Side-chain swaps in a minibinder against a Pararhizobium plasmid stabilization protein

Target, the plasmid stabilization protein: MRPKRFRLSRLASRDLVEIYKFIAEKNPIAADRLVDELQQKIERFASLGMTGVSREEFREGLRAFFYKNYIIYFRSADSDILVLRIRHGKQKNRADDFPESDMT

Starting binder, 94 residues: SEEEEEEYLELLEELLDFWEKNGSSSPIVIMMLRLFRQAGNSEEFKRKFLRRLKKRSPEAFALFVRYFRRYFGGEGDEIVREAEEVVEEVERER

A model of the two together, with the target as the first chain:
């Protein structure tokens, strides 16, 4: 997928590389797969014009969507999206254990 | 800023460590493309990035240039010229 449909902030770039490194220490094939999936999911999300969910309680204009155990925080711009952070869920609970409270 | 550019170069080095350890990876090359494009417009940065990439891995460098041309069209011509300059510079240092 062409990378010009989204951009990563400096912190999001660091987040993505750290995700890769964490997994690649023990399973480089799994690390390659996950990072490829994350980038493709973000690219597809941006190309389809999807909006995700609001996280404006943290920052004006902040939105997020989920892939596996990752939360992709972003802000929309006219021609692309800017990914601000890519965070792993901090709790062992699943998303279905926190329906409305996880939206804060 | 120069501090942000240096962080992107550090990220490149970290990716290259895994490239050398684990071998060819298209996802790593894609991450390198994003680092290159997102760090700024400085010609000095672009040459530093390409030089470091070429010195560390000619294979990763070749794939980077190929993917860049494929995905960024007109900008691909500029990167080819910069890549040629970097190759000549690295060969003179040997």
């Amino acid at each position: 997928m062409r990378p010009k449909r989204f951009r990563l902030s400096r912190l999001a770039s660091r987040d993505l590389v750290e995700i890769y490194k964490f997994i690649a220490e023990k399973n480089p094939i799994a690390a390659d797969r996950l990072v490829d999936e994350l980038q493709q999911k973000i690219e597809r999300f941006a190309s389809l014009g999807m909006t995700g969910v609001s996280r404006e309680e943290f920052r004006e204009g902040l939105r997020a969507f989920f892939y596996k155990n990752y939360i992709i925080y972003f802000r929309s711009a006219d021609s692309d999206i800017l990914v601000l952070r890519i965070r792993h869920g901090k709790q062992k609970n699943r998303a279905d254990d926190f329906p409305e409270s996880d939206m804060t | 800023s120069e501090e942000e550019e240096e962080e992107y170069l550090e990220l490149l080095e970290e990716l290259l460590d895994f490239w050398e350890k684990n071998g060819s990876s298209s996802p790593i090359v894609i991450m390198m493309l994003r680092l290159f494009r997102q760090a700024g417009n400085s010609e000095e940065f672009k040459r530093k990035f390409l030089r470091r990439l070429k010195k560390r891995s000619p294979e990763a460098f070749a794939l980077f240039v190929r993917y860049f041309r494929r995905y960024f069209g007109g900008e691909g011509d500029e990167i080819v010229r910069e890549a040629e300059e970097v190759v000549e510079e690295v060969e003179r240092e040997r």

The site is mostly helical. The binder's first helix lies along target R10, S13, R14, V17, Y20 and K21, a mix of basic, polar and nonpolar side chains. Its second helix reaches target L8, L16, Y20, D32, V35 and Q39. All structures and outcomes here are computed, and none has been measured. Every swap is in the binder, and each trial is compared with the incumbent, the best design so far.

Trial 1. What follows from N to D at position 22 and P to A at position 27? Prediction: the pair is expected to reduce affinity. Binder N22, in a loop, rests against target P28. Aspartate loses that contact and puts a negative charge near target D32, so repulsion is a plausible cause. On the second helix, alanine keeps the proline's contact with target D32 and adds V35.

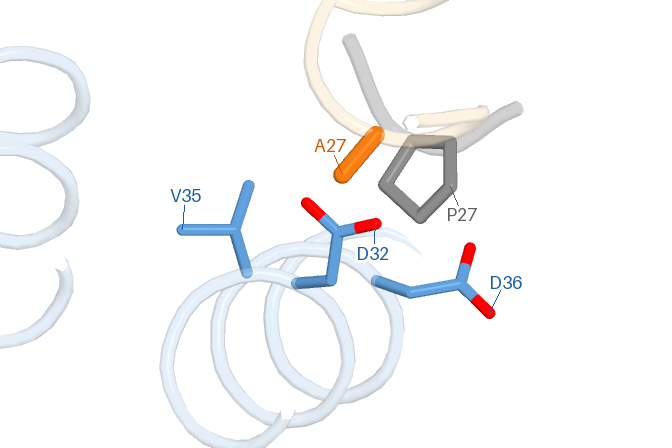
P to A at position 27 beside target D32, V35 and D36, with the old side chain gray, the new one orange and target residues blue. Dashes in these pictures mark polar contacts in a single prediction; the text counts only contacts that most of the models share.

Trial 2. How do F to L at position 18 and Q to Y at position 38 fare? Prediction: affinity is expected to stay about level. On the first helix, leucine keeps target Y20 and K21 but gives up A24 and E25. On the second, tyrosine trades a hydrogen bond to the target L8 backbone for one to Q39, and packs against F6 and L8. The pose shifts, and gains may offset losses. The starting design remains the incumbent.

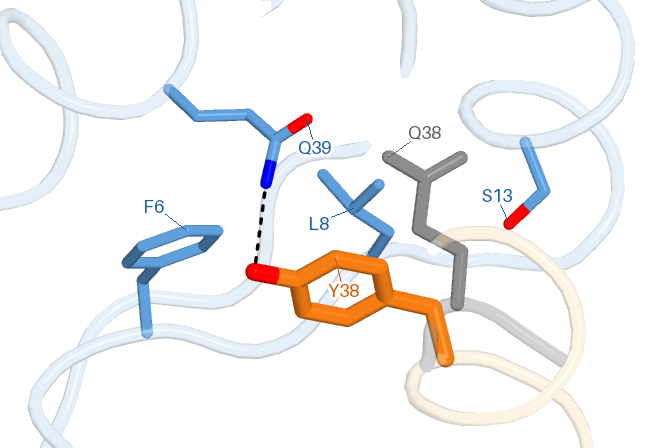
Q to Y at position 38 with target F6, L8, S13 and Q39, the old binder overlaid on the new pose.

Trial 3. What about Y to D at position 8 with Q to K at position 38? Prediction: these swaps are expected to reduce affinity greatly. Binder Y8 packs against target R10 and hydrogen-bonds to its backbone, whereas aspartate offers a salt bridge. The lysine abandons target L8 and sits against the positive R10. Lost backbone bonds and repulsion may both contribute.

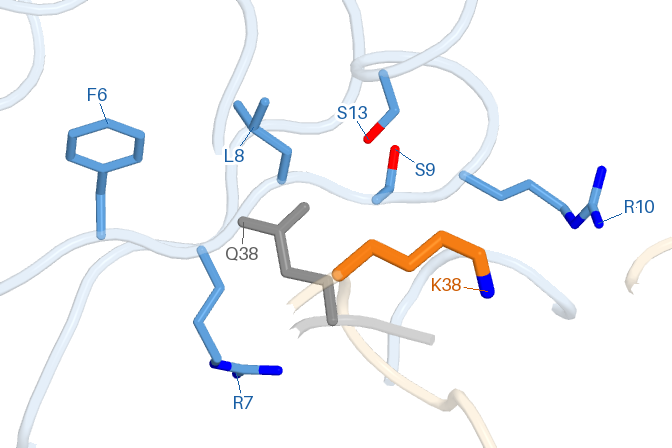
Q to K at position 38, with target F6 through R10 and S13.

Trial 4. What comes of E to P at position 4 and K to D at position 21? Prediction: a large reduction in affinity is expected. Binder E4 touches target R10, and binder K21 pairs with target E25. The variant cannot be placed reliably, so its contacts are unknown. Proline may disturb the first helix, and aspartate could repel target E25.

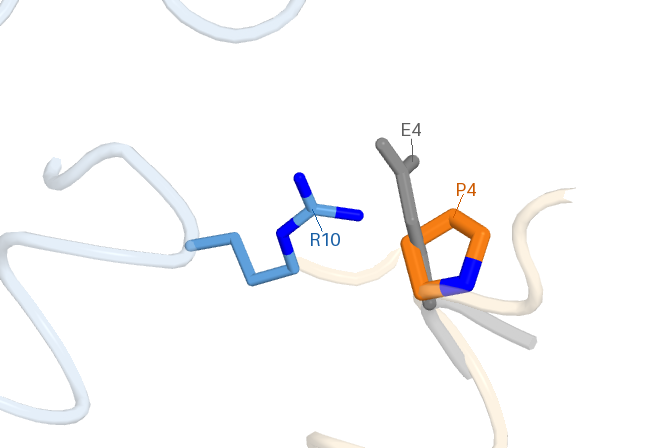
E to P at position 4, with target R10.

Trial 5. How does the binder respond to L to A at position 15 and F to Y at position 18? Prediction: together they are expected to reduce affinity sharply. In the incumbent, binder L15 covers target V17, while binder F18 spans target Y20, K21, A24 and E25. No dependable pose emerges for the variant. Alanine removes nonpolar bulk and tyrosine adds a hydroxyl to accommodate, but their effects cannot be separated.

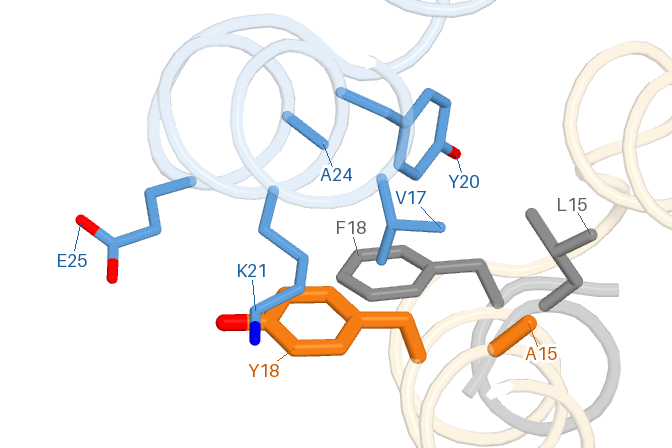
L to A at position 15 and F to Y at position 18, with target V17, Y20, K21, A24 and E25.

Trial 6. What happens with L to Y at both positions 11 and 35? Prediction: this is expected to reduce affinity greatly. Binder L11 sits among target S13, R14 and V17, while binder L35 only grazes target S13. The variant's placement is uncertain. Either ring may be too bulky for the space.

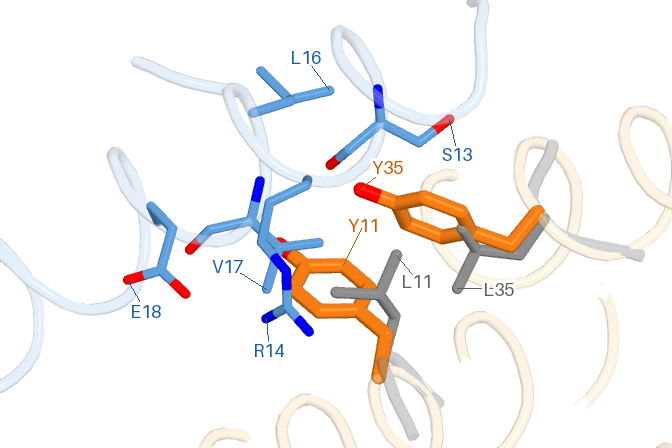
L to Y at positions 11 and 35 with target S13, R14, L16, V17 and E18, the variant overlaid on the earlier pose.

Trial 7. What is the effect of E to D at both positions 7 and 14? Prediction: a steep reduction in affinity is expected. Both swaps keep the charge and shorten the side chain by one carbon. Position 7 retains its salt bridges to target R10 and R14. Position 14 loses its bridges to target R14 and K21 yet stays near the negative E18, suggesting that reach matters there.

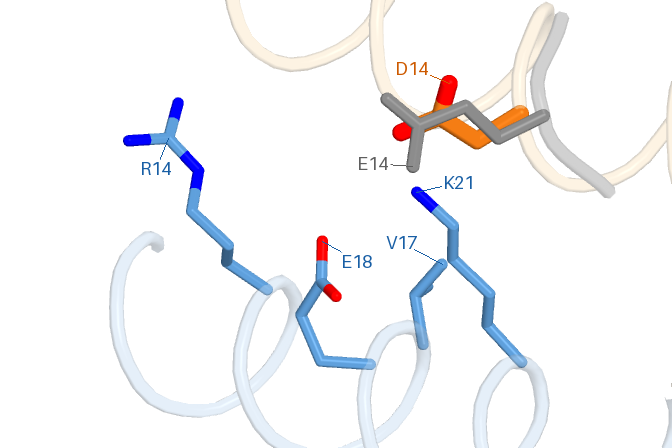
E to D at position 14, with target R14, V17, E18 and K21.

Trial 8. Where do E to I at position 7 and Y to E at position 8 lead? Prediction: they are expected to reduce affinity by a wide margin. Both original residues engage target R10, and binder E7 also pairs with target R14. Isoleucine cannot form salt bridges, and glutamate lacks the ring's packing surface. Either loss could matter, but there is no trustworthy pose to inspect.

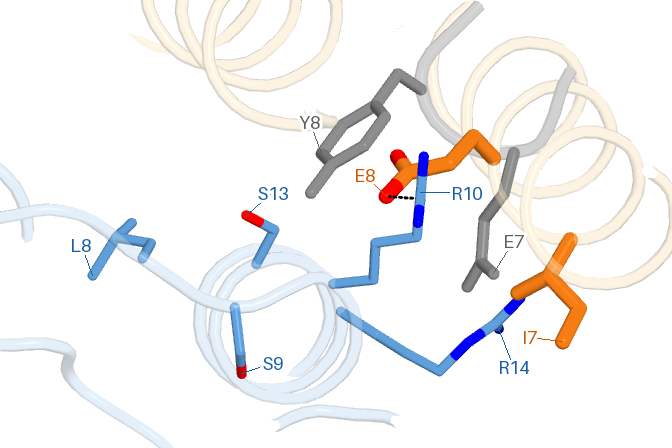
E to I at position 7 and Y to E at position 8, with target L8, S9, R10, S13 and R14.

Trial 9. What do R to K at position 34 and V to I at position 80 do? Prediction: little change in affinity is expected. Binder R34 touches target F6 and hydrogen-bonds to Q39. In a shifted pose, lysine instead forms salt bridges with target D32 and D36, apparently an even trade. Position 80 has no lasting target contact with either side chain. Neither swap is kept.

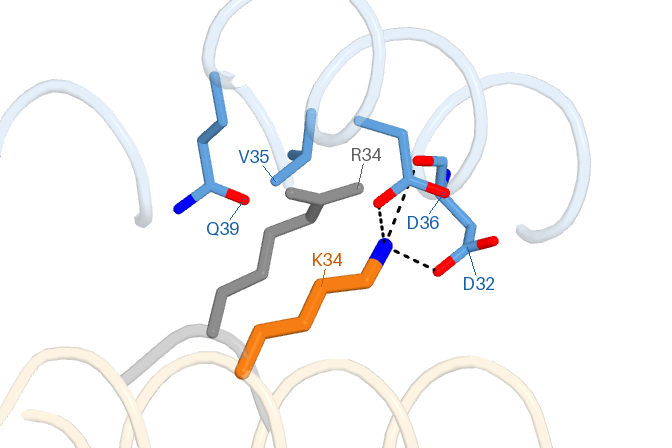
R to K at position 34 with target D32, V35, D36 and Q39, the old binder overlaid on the new pose.

Trial 10. How about E to L at position 14 with L to M at position 15? Prediction: the combination is expected to reduce affinity greatly. Leucine cannot replace the glutamate's salt bridges to target R14 and K21, and flexible methionine may fit target V17 less well. Both are inferences from the old contacts, since the variant finds no convincing placement.

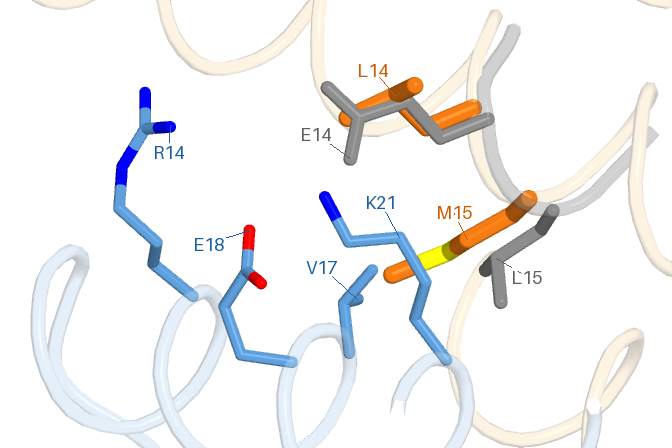
E to L at position 14 and L to M at position 15, with target R14, V17, E18 and K21.

Trial 11. What follows from Q to M at position 38 and F to Y at position 72? Prediction: the pair is expected to enhance affinity. Methionine gives up the glutamine's hydrogen bond to the target backbone and packs against L8 and L16, nonpolar partners that suit it. As the pose shifts, binder Y8 moves from target R10 to a hydrogen bond with S13. Position 72 makes no steady target contact, so methionine is the likelier contributor, though it is not tested alone. Both swaps enter the new incumbent.

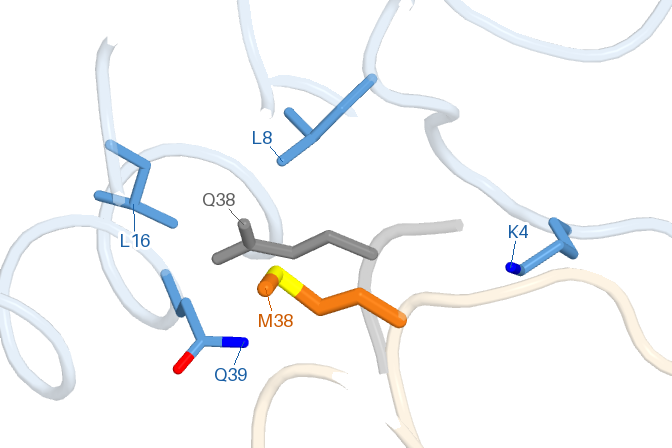
Q to M at position 38 with target K4, L8, L16 and Q39, the old binder overlaid on the new pose.

Trial 12. How does P to A at position 27 fare alongside A to E at position 39? Prediction: affinity is expected to be roughly unchanged. Binder P27 touches target P28, and its backbone hydrogen-bonds to target Y20. In a shifted pose, alanine meets target D32 and V35 instead. Loop position 39 has no steady contact before or after. This tolerance hints that the aspartate was the liability in trial 1, although the background differs. The incumbent stands.

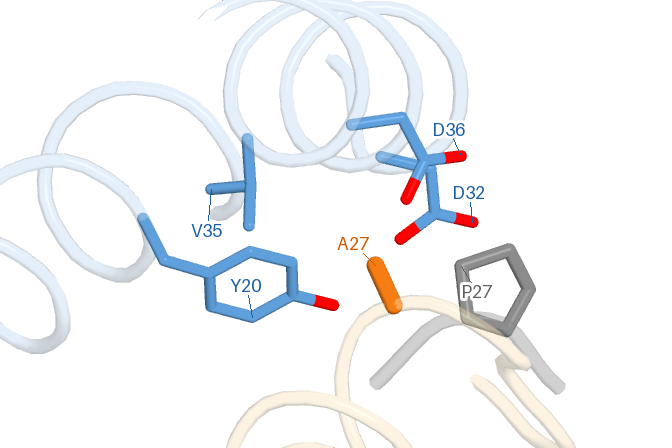
P to A at position 27 with target Y20, D32, V35 and D36, the old binder overlaid on the new pose.

Trial 13. What comes of L to I at position 11 and I to M at position 30? Prediction: these are expected to reduce affinity sharply. Isoleucine at 11 keeps target R14 but loses S13 and V17, while position 30 remains marginal. The pose moves, breaking the salt bridge from binder E10 to target R14. With trial 6, this suggests that position 11 depends on leucine's particular shape.

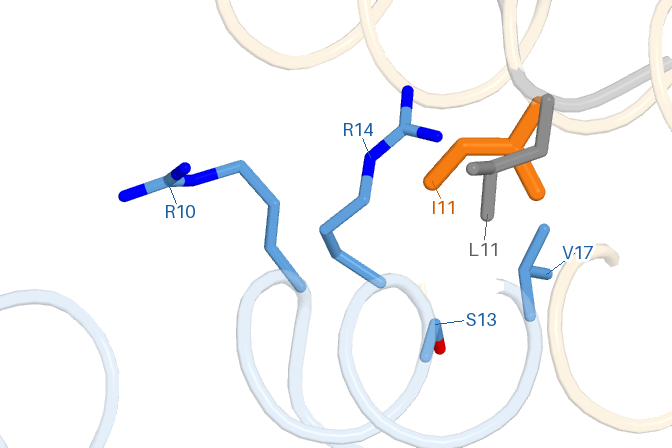
L to I at position 11, with target R10, S13, R14 and V17.

Trial 14. What happens with F to Y at position 18 and R to E at position 34? Prediction: a large reduction in affinity is expected. In this incumbent, binder R34 pairs with target D32 and D36. Glutamate turns to target K4 and L8 as the pose shifts, while tyrosine keeps target A24 and exchanges K21 and E25 for Y20. Reversing the charge beside an acidic patch is a plausible cause, but the tyrosine may share responsibility.

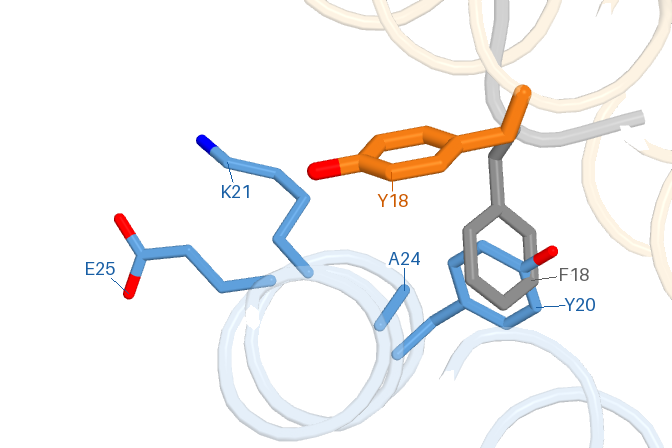
F to Y at position 18 with target Y20, K21, A24 and E25, the old binder overlaid on the new pose.

Trial 15. What is the effect of I to T at position 28 and G to S at position 40? Prediction: the swaps are expected to enhance affinity. Isoleucine simply packs against target Y20. Threonine keeps that packing and hydrogen-bonds to the tyrosine through both side chain and backbone. These bonds may explain the gain, although loop position 40, without steady target contact, could act indirectly. Both swaps are carried forward.

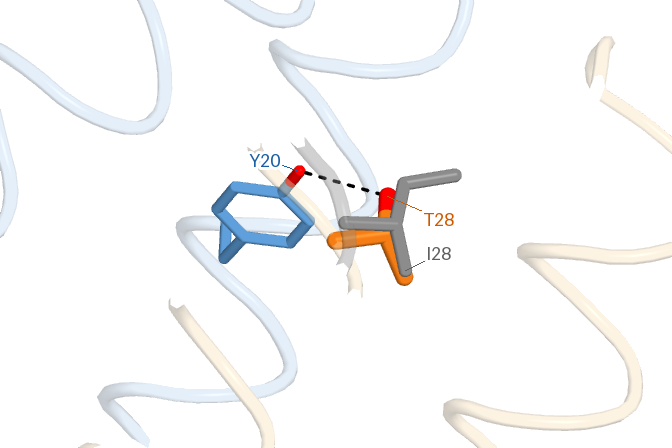
I to T at position 28, with target Y20.

Trial 16. What about E to R at position 10 with N to D at position 41? Prediction: expected affinity stays about the same. Arginine replaces a salt bridge to target R14 with a like-charge encounter, and position 41 loses a faint contact with target K4. The contacts do not explain why this costs so little. The incumbent is retained.

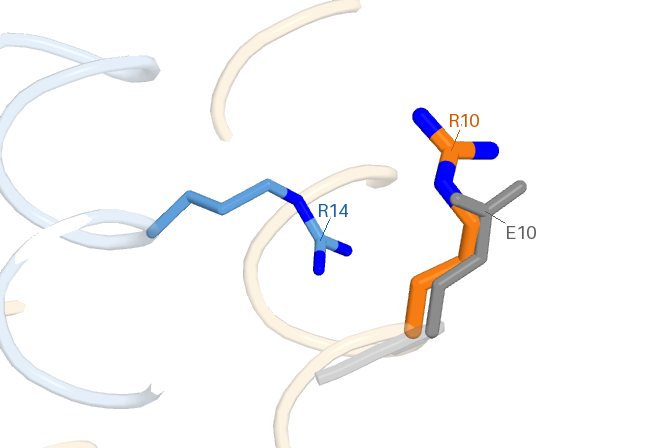
E to R at position 10, with target R14.

Trial 17. Where do F to E at position 18 and I to L at position 79 lead? Prediction: they are expected to reduce affinity. The phenylalanine lies against target Y20, K21, A24 and E25, whereas glutamate only brushes the last three. Position 79 has no steady target contact either way, so lost nonpolar packing at 18 is the likelier cause.

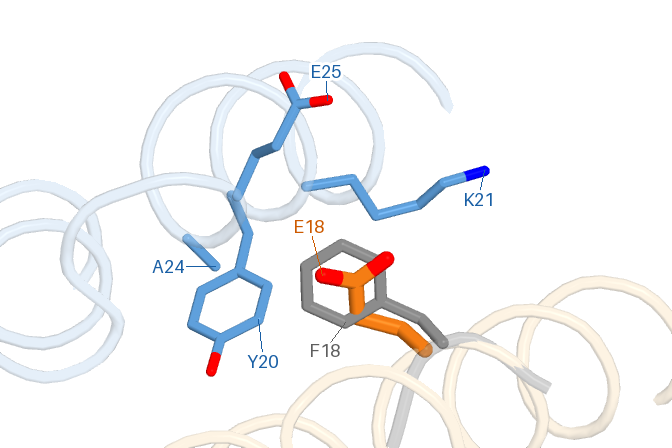
F to E at position 18, with target Y20, K21, A24 and E25.

Trial 18. How do E to D at position 14 and L to K at position 35 fare? Prediction: this pair is expected to reduce affinity greatly. Aspartate keeps the bridge to target K21 but loses R14. Lysine settles against target Q39, where leucine had only skimmed V17. The pose shifts, and binder E7 and E10 also lose their bridges to target R14. Short reach at 14 would fit trial 7, though the lysine could also drive the shift.

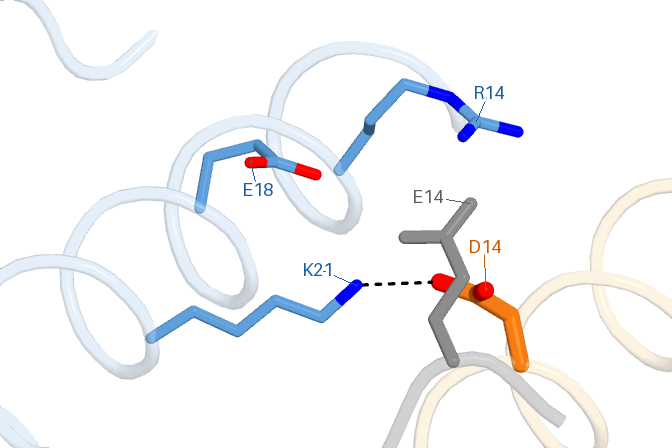
E to D at position 14, with target R14, E18 and K21.

The best design is the incumbent from trial 15, with predicted affinity far above the start. It carries I to T at position 28, Q to M at position 38, G to S at position 40 and F to Y at position 72.

Final binder: SEEEEEEYLELLEELLDFWEKNGSSSPTVIMMLRLFRMASNSEEFKRKFLRRLKKRSPEAFALFVRYFRRYYGGEGDEIVREAEEVVEEVERER

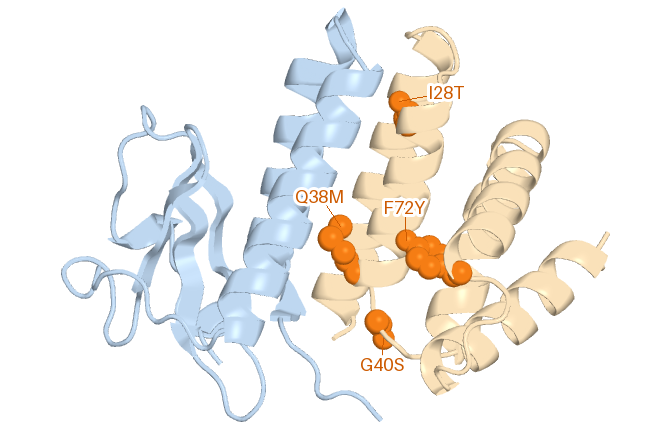
The final complex, with the target pale blue, the binder pale orange and side chains that differ from the start as orange spheres.

On the binder's first helix, the predictions favor acidic side chains beside a nonpolar stripe. Glutamates at 7 and 14 pair with the target's basic R10, R14 and K21, while the charge at binder position 10 seems dispensable. Tyrosine at 8 hydrogen-bonds to target S13, leucines at 11 and 15 cover target V17, and phenylalanine at 18 lies across target Y20, K21, A24 and E25.

On the second helix, they favor a small hydrogen-bonding side chain at 28 for target Y20, a positive one at 34 for target D32 and D36, and methionine at 38 for target L8 and L16. Binder M31 contacts target L16, V17, Y20 and V35, but is never varied.

The predictions disfavor designs that reshape the leucine at 11, shorten or neutralize the glutamate at 14, or put an acid at 8, 18, 22 or 34. Because the swaps come in pairs, each of these preferences remains an inference.